Biochemist: The target is a bacterial CUE domain-containing protein, possibly just one domain of it. Its sequence is: MKADWREHIVSTPDVLRGKPRIKGTRIPVSLILGYLAAGNTIEEIKEEFPDLTKEQIVACLDYARDLSEYEVAV

The binder is an antibody Fv, with heavy (HC) and light (LC) chains, and it starts as: VH: QITLKESGPTLVKPTQTLTLTCTVSGFSLTYYDVNWIRQPPGKALEWLGVIWYDGDTKYNAAFMSRLTITKDNSKNQVVLTMNNMDPVDTATYYCARLSIGTPAEYFDYWGQGTLVTVSS VL: DIQMTQSPSSLSASVGDRVTITCKASQDIDDKLAWYQQKPGKAPKLLIYDASSRFTGVPDRFSGSGYGTDFTFTISSLQPEDIATYFCQQADSRSPTFGQGTKLEIK

Where does it sit?

Structural biologist: On a patch of loops and helices. The target's loops carry positively charged R17, K19 and R26, alongside a hydrophobic surface that includes I27, P28, F49 and the helical residues L31 and Y35. Numbering runs sequentially along each chain and follows no antibody scheme. All structures and outcomes here are computed predictions, not measurements.

Biochemist: Call the best design so far the baseline. What does the first swap, HC E105Q in CDR-H3, do?

Structural biologist: Computed binding goes down sharply. HC E105 lies against target R26 and forms a salt bridge with it, whereas the glutamine variant has no reliable pose. Glutamine is nearly the same size but neutral, so the lost charge is the likely cause.

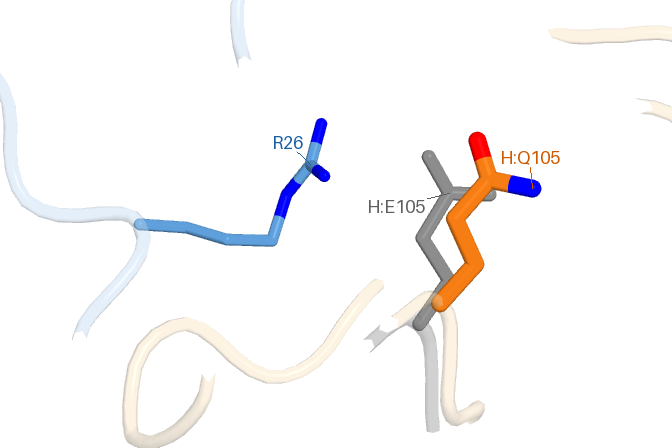
HC E105Q beside target R26, with the old side chain gray, the new one orange and the target's residues blue. Each close-up shows one of several predicted models, with close polar atoms joined by dashes; the discussion ignores those that don't recur across predictions.

Biochemist: What about HC L98I, in the same loop?

Structural biologist: Computed binding holds about steady, so the baseline stays. Leucine only grazes target R26, and isoleucine rests against it more fully, but that brings no evident benefit.

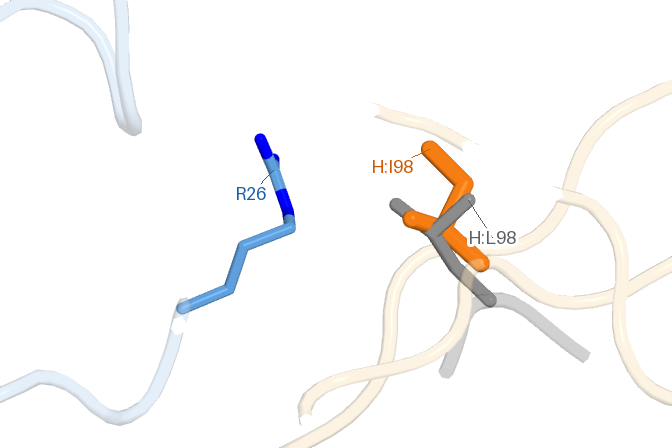
HC L98I with target R26.

Biochemist: Suppose HC Y31A and D33N in CDR-H1 come together with HC D54E in CDR-H2.

Structural biologist: Computed binding goes far down. In the baseline, HC Y31 leans on target L31 and Y35, HC D33 brushes target R26, and HC D54 forms salt bridges with target R17 and K19. The variant cannot be placed with confidence. Losing the aromatic ring or a negative charge could matter, but this trial doesn't separate the swaps.

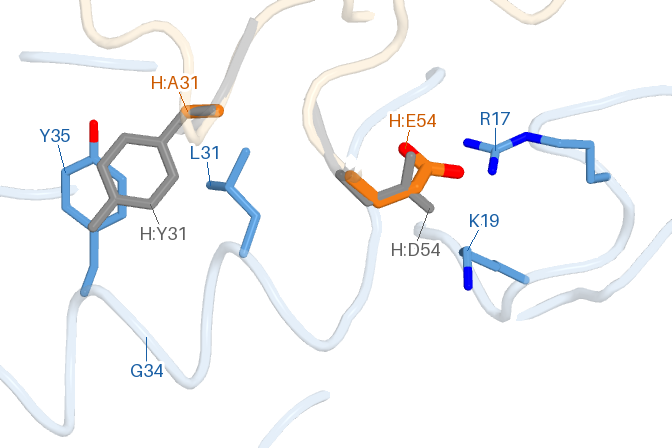
HC Y31A and D54E, laid onto the earlier design's pose, with target R17, K19, L31, G34 and Y35.

Biochemist: And HC K58D, in CDR-H2?

Structural biologist: Computed binding is essentially unchanged, and the swap is left out. Neither residue keeps a consistent contact with the target. An added negative charge apparently does little without a partner, even against a basic site.

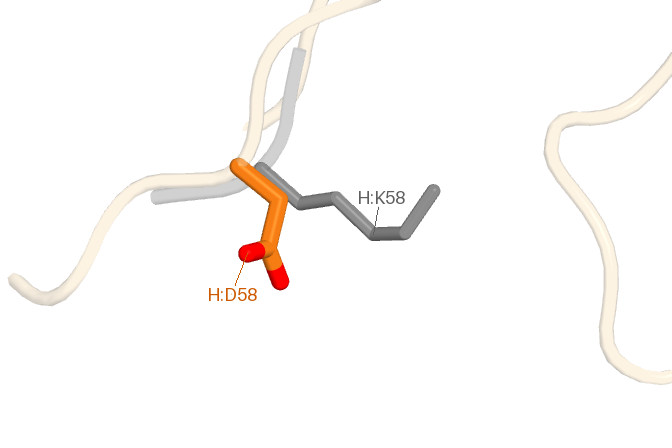
HC K58D, with no target residue near enough to draw.

Biochemist: How does HC Y32D, in CDR-H1, fare?

Structural biologist: It takes computed binding down. The tyrosine lightly touches target E48 and F49, and with aspartate the pose is uncertain. Plausibly an acid is unwelcome beside the target's glutamate and a poor neighbour for its phenylalanine.

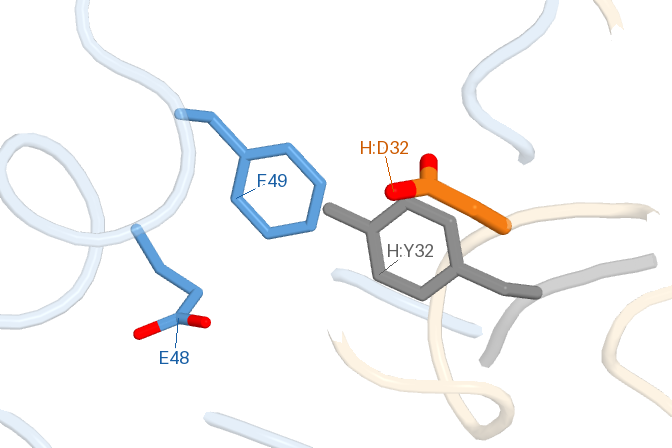
HC Y32D near target E48 and F49.

Biochemist: What happens with HC E105L?

Structural biologist: Computed binding goes down steeply. The glutamate's salt bridge to target R26 is impossible for leucine, and no dependable pose emerges. Leucine could in principle lie along the arginine's hydrocarbon stem, so I infer that packing alone is not enough here.

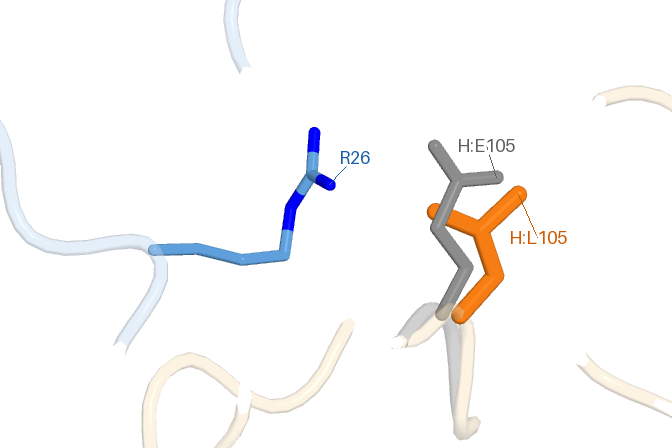
HC E105L with target R26.

Biochemist: Take HC L98S, S99D and A104G together, all in CDR-H3.

Structural biologist: Down goes computed binding, by a lot. Each original residue only skims target R26, and the variant's placement is unresolved. Such faint contacts don't explain the drop, though the swaps may alter the loop's shape or flexibility.

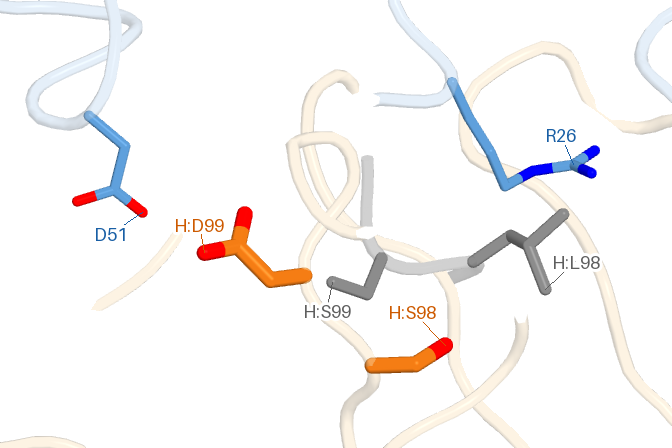
HC S99D and L98S with target R26 and D51.

Biochemist: What does HC E105D give?

Structural biologist: Computed binding again goes far down. Aspartate keeps the charge that pairs with target R26, yet the complex has no trustworthy pose. It is one carbon shorter than glutamate. Taken with the glutamine and leucine trials, that suggests this position needs both charge and reach.

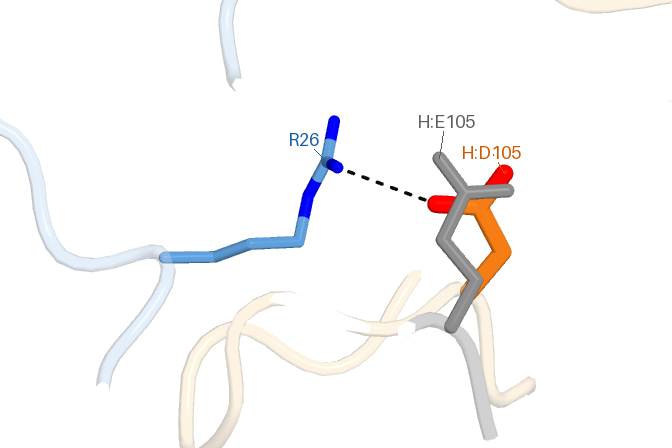
HC E105D beside target R26.

Biochemist: And HC D33G, in CDR-H1?

Structural biologist: Computed binding goes down. The aspartate sits at the edge of contact with target R26, and the glycine variant can't be positioned reliably. The acid may help offset the arginine's charge, or glycine may loosen the loop.

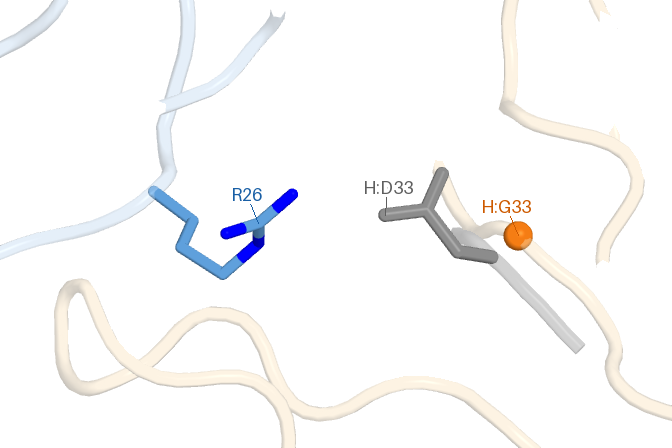
HC D33G with target R26.

Biochemist: How about HC Y53F in CDR-H2, with HC P103W and A104V in CDR-H3?

Structural biologist: That sends computed binding a long way down, so the starting design remains the baseline. There, HC Y53 rests on target P28 and HC A104 grazes target R26. HC P103 nestles against target V15, G24 and T25, while its backbone hydrogen-bonds to target R26. The variant has no clear pose. A bulky tryptophan in the proline's place is a suspect, but its effect isn't isolated.

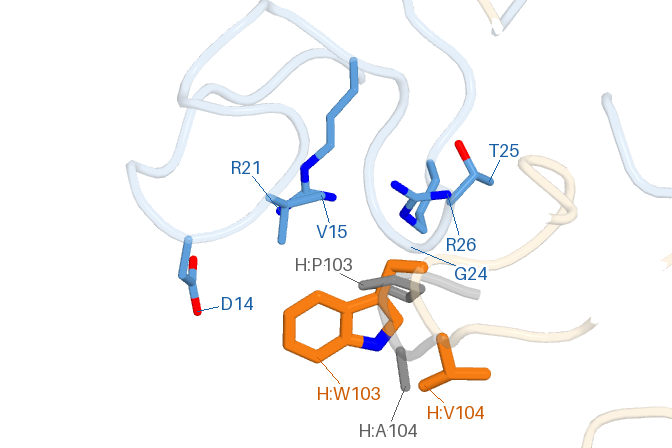
HC P103W and A104V with target D14, V15, R21, G24, T25 and R26.

Biochemist: What comes of HC I100L, in CDR-H3?

Structural biologist: Computed binding goes up, and this becomes the baseline. Isoleucine makes a backbone-to-backbone hydrogen bond with target R26 and sits against target I27 and F49. Leucine keeps all that and also packs against R26. Moving the side chain's branch one carbon outward probably fits this surface better.

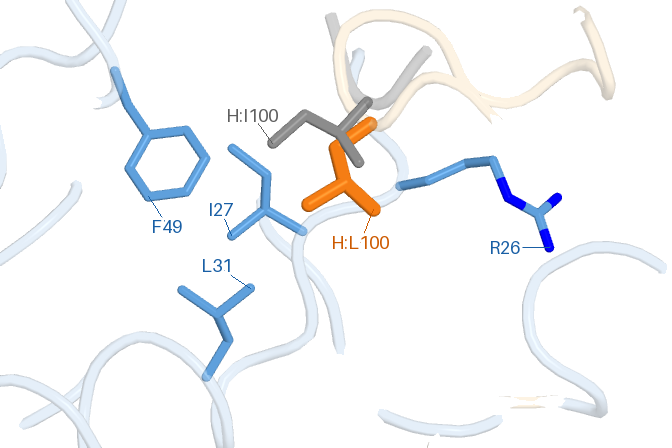
HC I100L among target R26, I27, L31 and F49.

Biochemist: From there, what do HC Y32F, W52Y and L100W do, one in each HC CDR?

Structural biologist: Computed binding goes down heavily. HC F32 loses the tyrosine's light touch on target E48 and F49, while HC Y52 lies against target R17 as the tryptophan does. HC W100 keeps the backbone bond and the contacts with target I27 and F49, but stops packing against target R26. Elsewhere, HC P103 slips off target T25 and HC D56 settles against target R17. Crowding in CDR-H3 is one possible reading, though no single swap can be blamed.

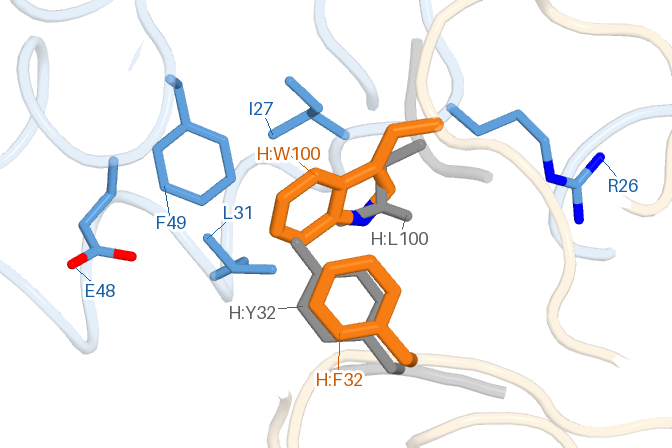
HC L100W and Y32F with target R26, I27, L31, E48 and F49.

Biochemist: And HC W52E, in CDR-H2?

Structural biologist: Computed binding stays about level, and the baseline keeps its tryptophan. Packing against target R17 gives way to a salt bridge with it. HC Y32 gains a hydrogen bond to target E48, and HC D56 and L98 gain packing against target R17 and R26, respectively. However, HC D33 loses a salt bridge that it makes with target R26 in this baseline, and HC P103 leaves target V15 and R21. The gains and losses may cancel.

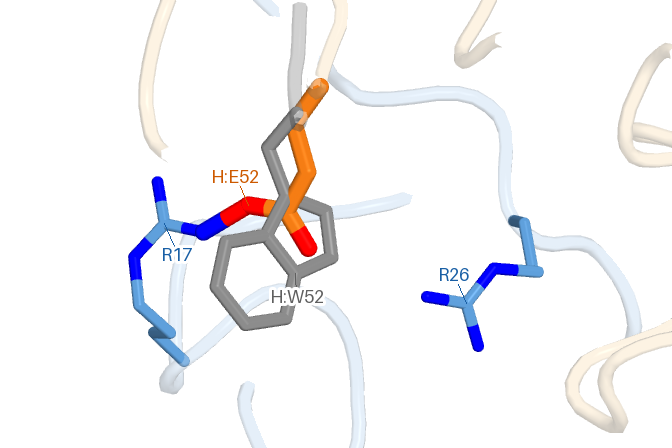
HC W52E with target R17 and R26.

Biochemist: What is the result of HC L100P?

Structural biologist: Computed binding goes down drastically. Leucine fits against target R26, I27 and F49 and shares a backbone hydrogen bond with R26, while the proline variant finds no convincing pose. Proline lacks a backbone amide hydrogen and restricts the chain, so it probably disrupts that pairing.

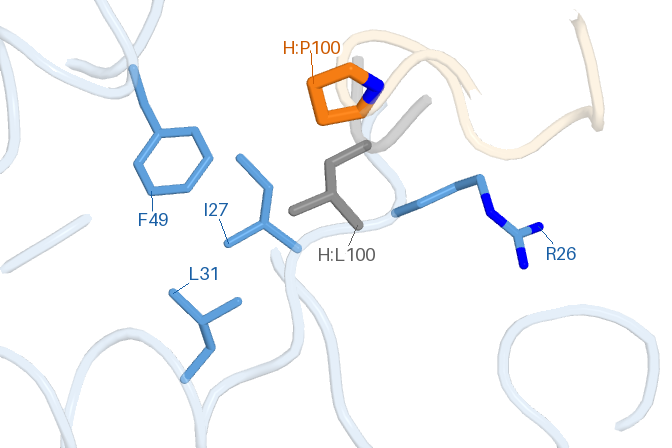
HC L100P among target R26, I27, L31 and F49.

Biochemist: Consider HC D54E and D56I in CDR-H2, with HC G101N in CDR-H3.

Structural biologist: Computed binding goes up, and all three swaps join the baseline. HC E54 keeps the salt bridge to target R17, but now packs against target K19 instead of bridging to it. HC I56 gives up the aspartate's salt bridge to target R17 and has no lasting contact. HC N101, like the glycine, only brushes target G24 and T25. Elsewhere, HC Y32 gains a hydrogen bond to target E48. With salt bridges lost, the contacts don't readily explain the gain, and no one swap earns the credit.

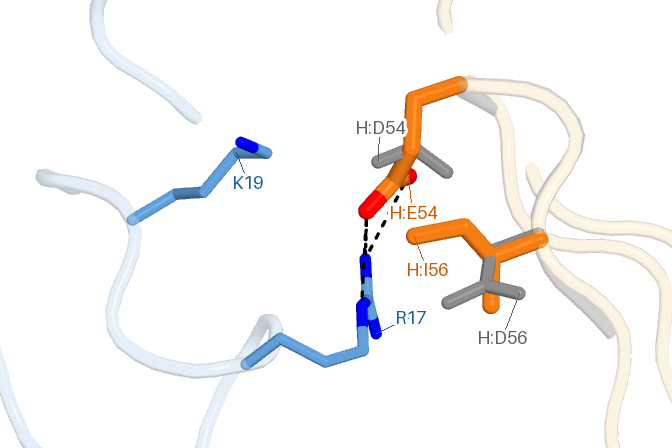
HC D54E and D56I with target R17 and K19.

Biochemist: What about HC D33W in CDR-H1, with HC L98W and S99W in CDR-H3?

Structural biologist: Computed binding goes down by a wide margin. The original residues all lie at the fringe of target R26, and the variant's pose is undetermined. These large rings may overcrowd the arginine's surroundings, and a nearby acid is lost too.

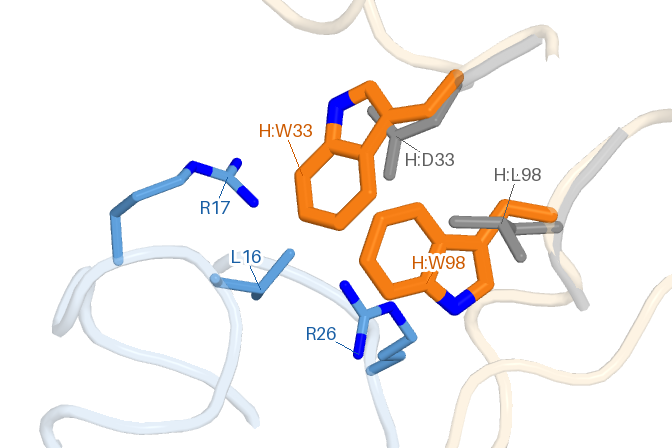
HC D33W and L98W, laid onto the earlier design's pose, with target L16, R17 and R26.

Biochemist: How does HC T102S, in CDR-H3, turn out?

Structural biologist: Computed binding goes down, so threonine stays. Both residues just skim target G24, T25 and R26, so the contacts offer no explanation. Threonine's extra methyl group might help hold the loop's shape.

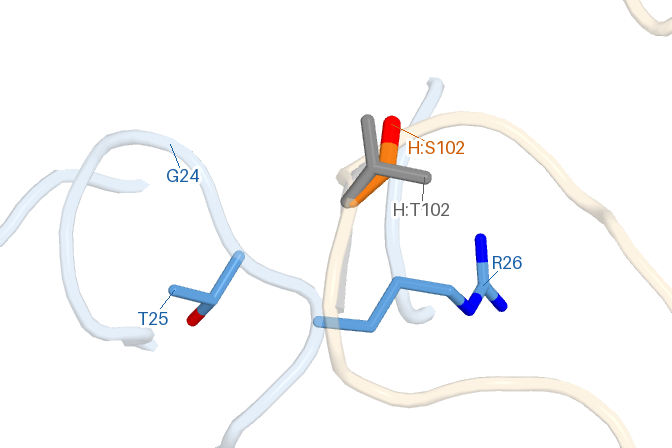
HC T102S near target G24, T25 and R26.

Biochemist: And HC W52Y on its own?

Structural biologist: Computed binding goes up, and the swap is kept. Tyrosine and tryptophan both lie against target R17, so any better fit of the smaller ring is conjecture. The result suggests that the earlier drop with HC Y32F, W52Y and L100W comes from the other swaps or the combination, although the baseline differs.

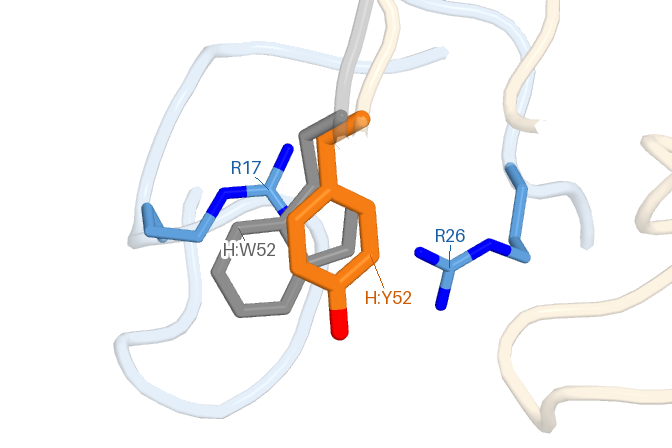
HC W52Y with target R17 and R26.

Biochemist: Which design is best overall?

Structural biologist: The one carrying HC W52Y, D54E, D56I, I100L and G101N, with the LC unchanged. Its computed binding is far above the start's, and its interface is predicted with confidence. Its sequence is: VH: QITLKESGPTLVKPTQTLTLTCTVSGFSLTYYDVNWIRQPPGKALEWLGVIYYEGITKYNAAFMSRLTITKDNSKNQVVLTMNNMDPVDTATYYCARLSLNTPAEYFDYWGQGTLVTVSS VL: DIQMTQSPSSLSASVGDRVTITCKASQDIDDKLAWYQQKPGKAPKLLIYDASSRFTGVPDRFSGSGYGTDFTFTISSLQPEDIATYFCQQADSRSPTFGQGTKLEIK

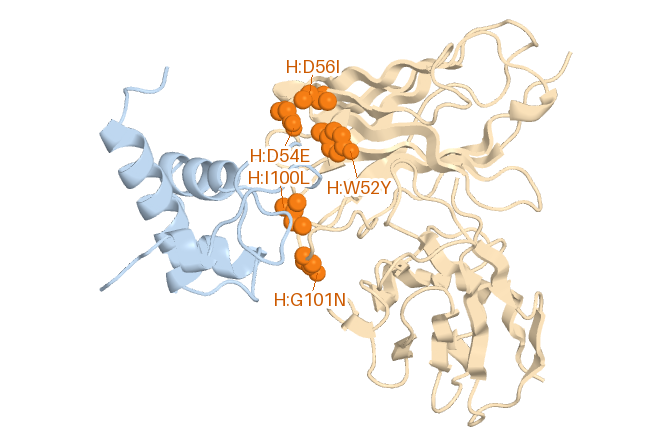
The whole final complex, with the target pale blue, the binder pale orange and the side chains that differ from the start as orange spheres.

Biochemist: So what does this target want from a binder?

Structural biologist: The predictions favor an HC interface built around target R26. HC E105 supplies a salt bridge, apparently needing glutamate's charge and length, and HC D33 also pairs with that arginine in the final design. HC L100 and P103 hydrogen-bond to it through their backbones. Leucine is the best residue tried at HC 100, where it covers target I27 and F49, while the proline fits against target V15, R21, G24 and T25.

Around that core, they favor aromatic and acidic side chains. HC Y52 and E54 meet target R17, with tyrosine preferred to tryptophan, though the glutamate's own contribution is not isolated. HC Y53 rests on target K19 and P28, HC Y31 covers target L31, G34 and Y35, and HC Y32 hydrogen-bonds to target E48.

They disfavor neutralizing or shortening HC E105, and placing proline at HC 100, aspartate at HC 32, glycine at HC 33 or serine at HC 102. Tryptophans around target R26 also look risky, though that evidence comes only from combined swaps. Extra negative charge at HC 52 or 58 leaves computed binding level, so where an acid sits seems to matter more than how many the binder has.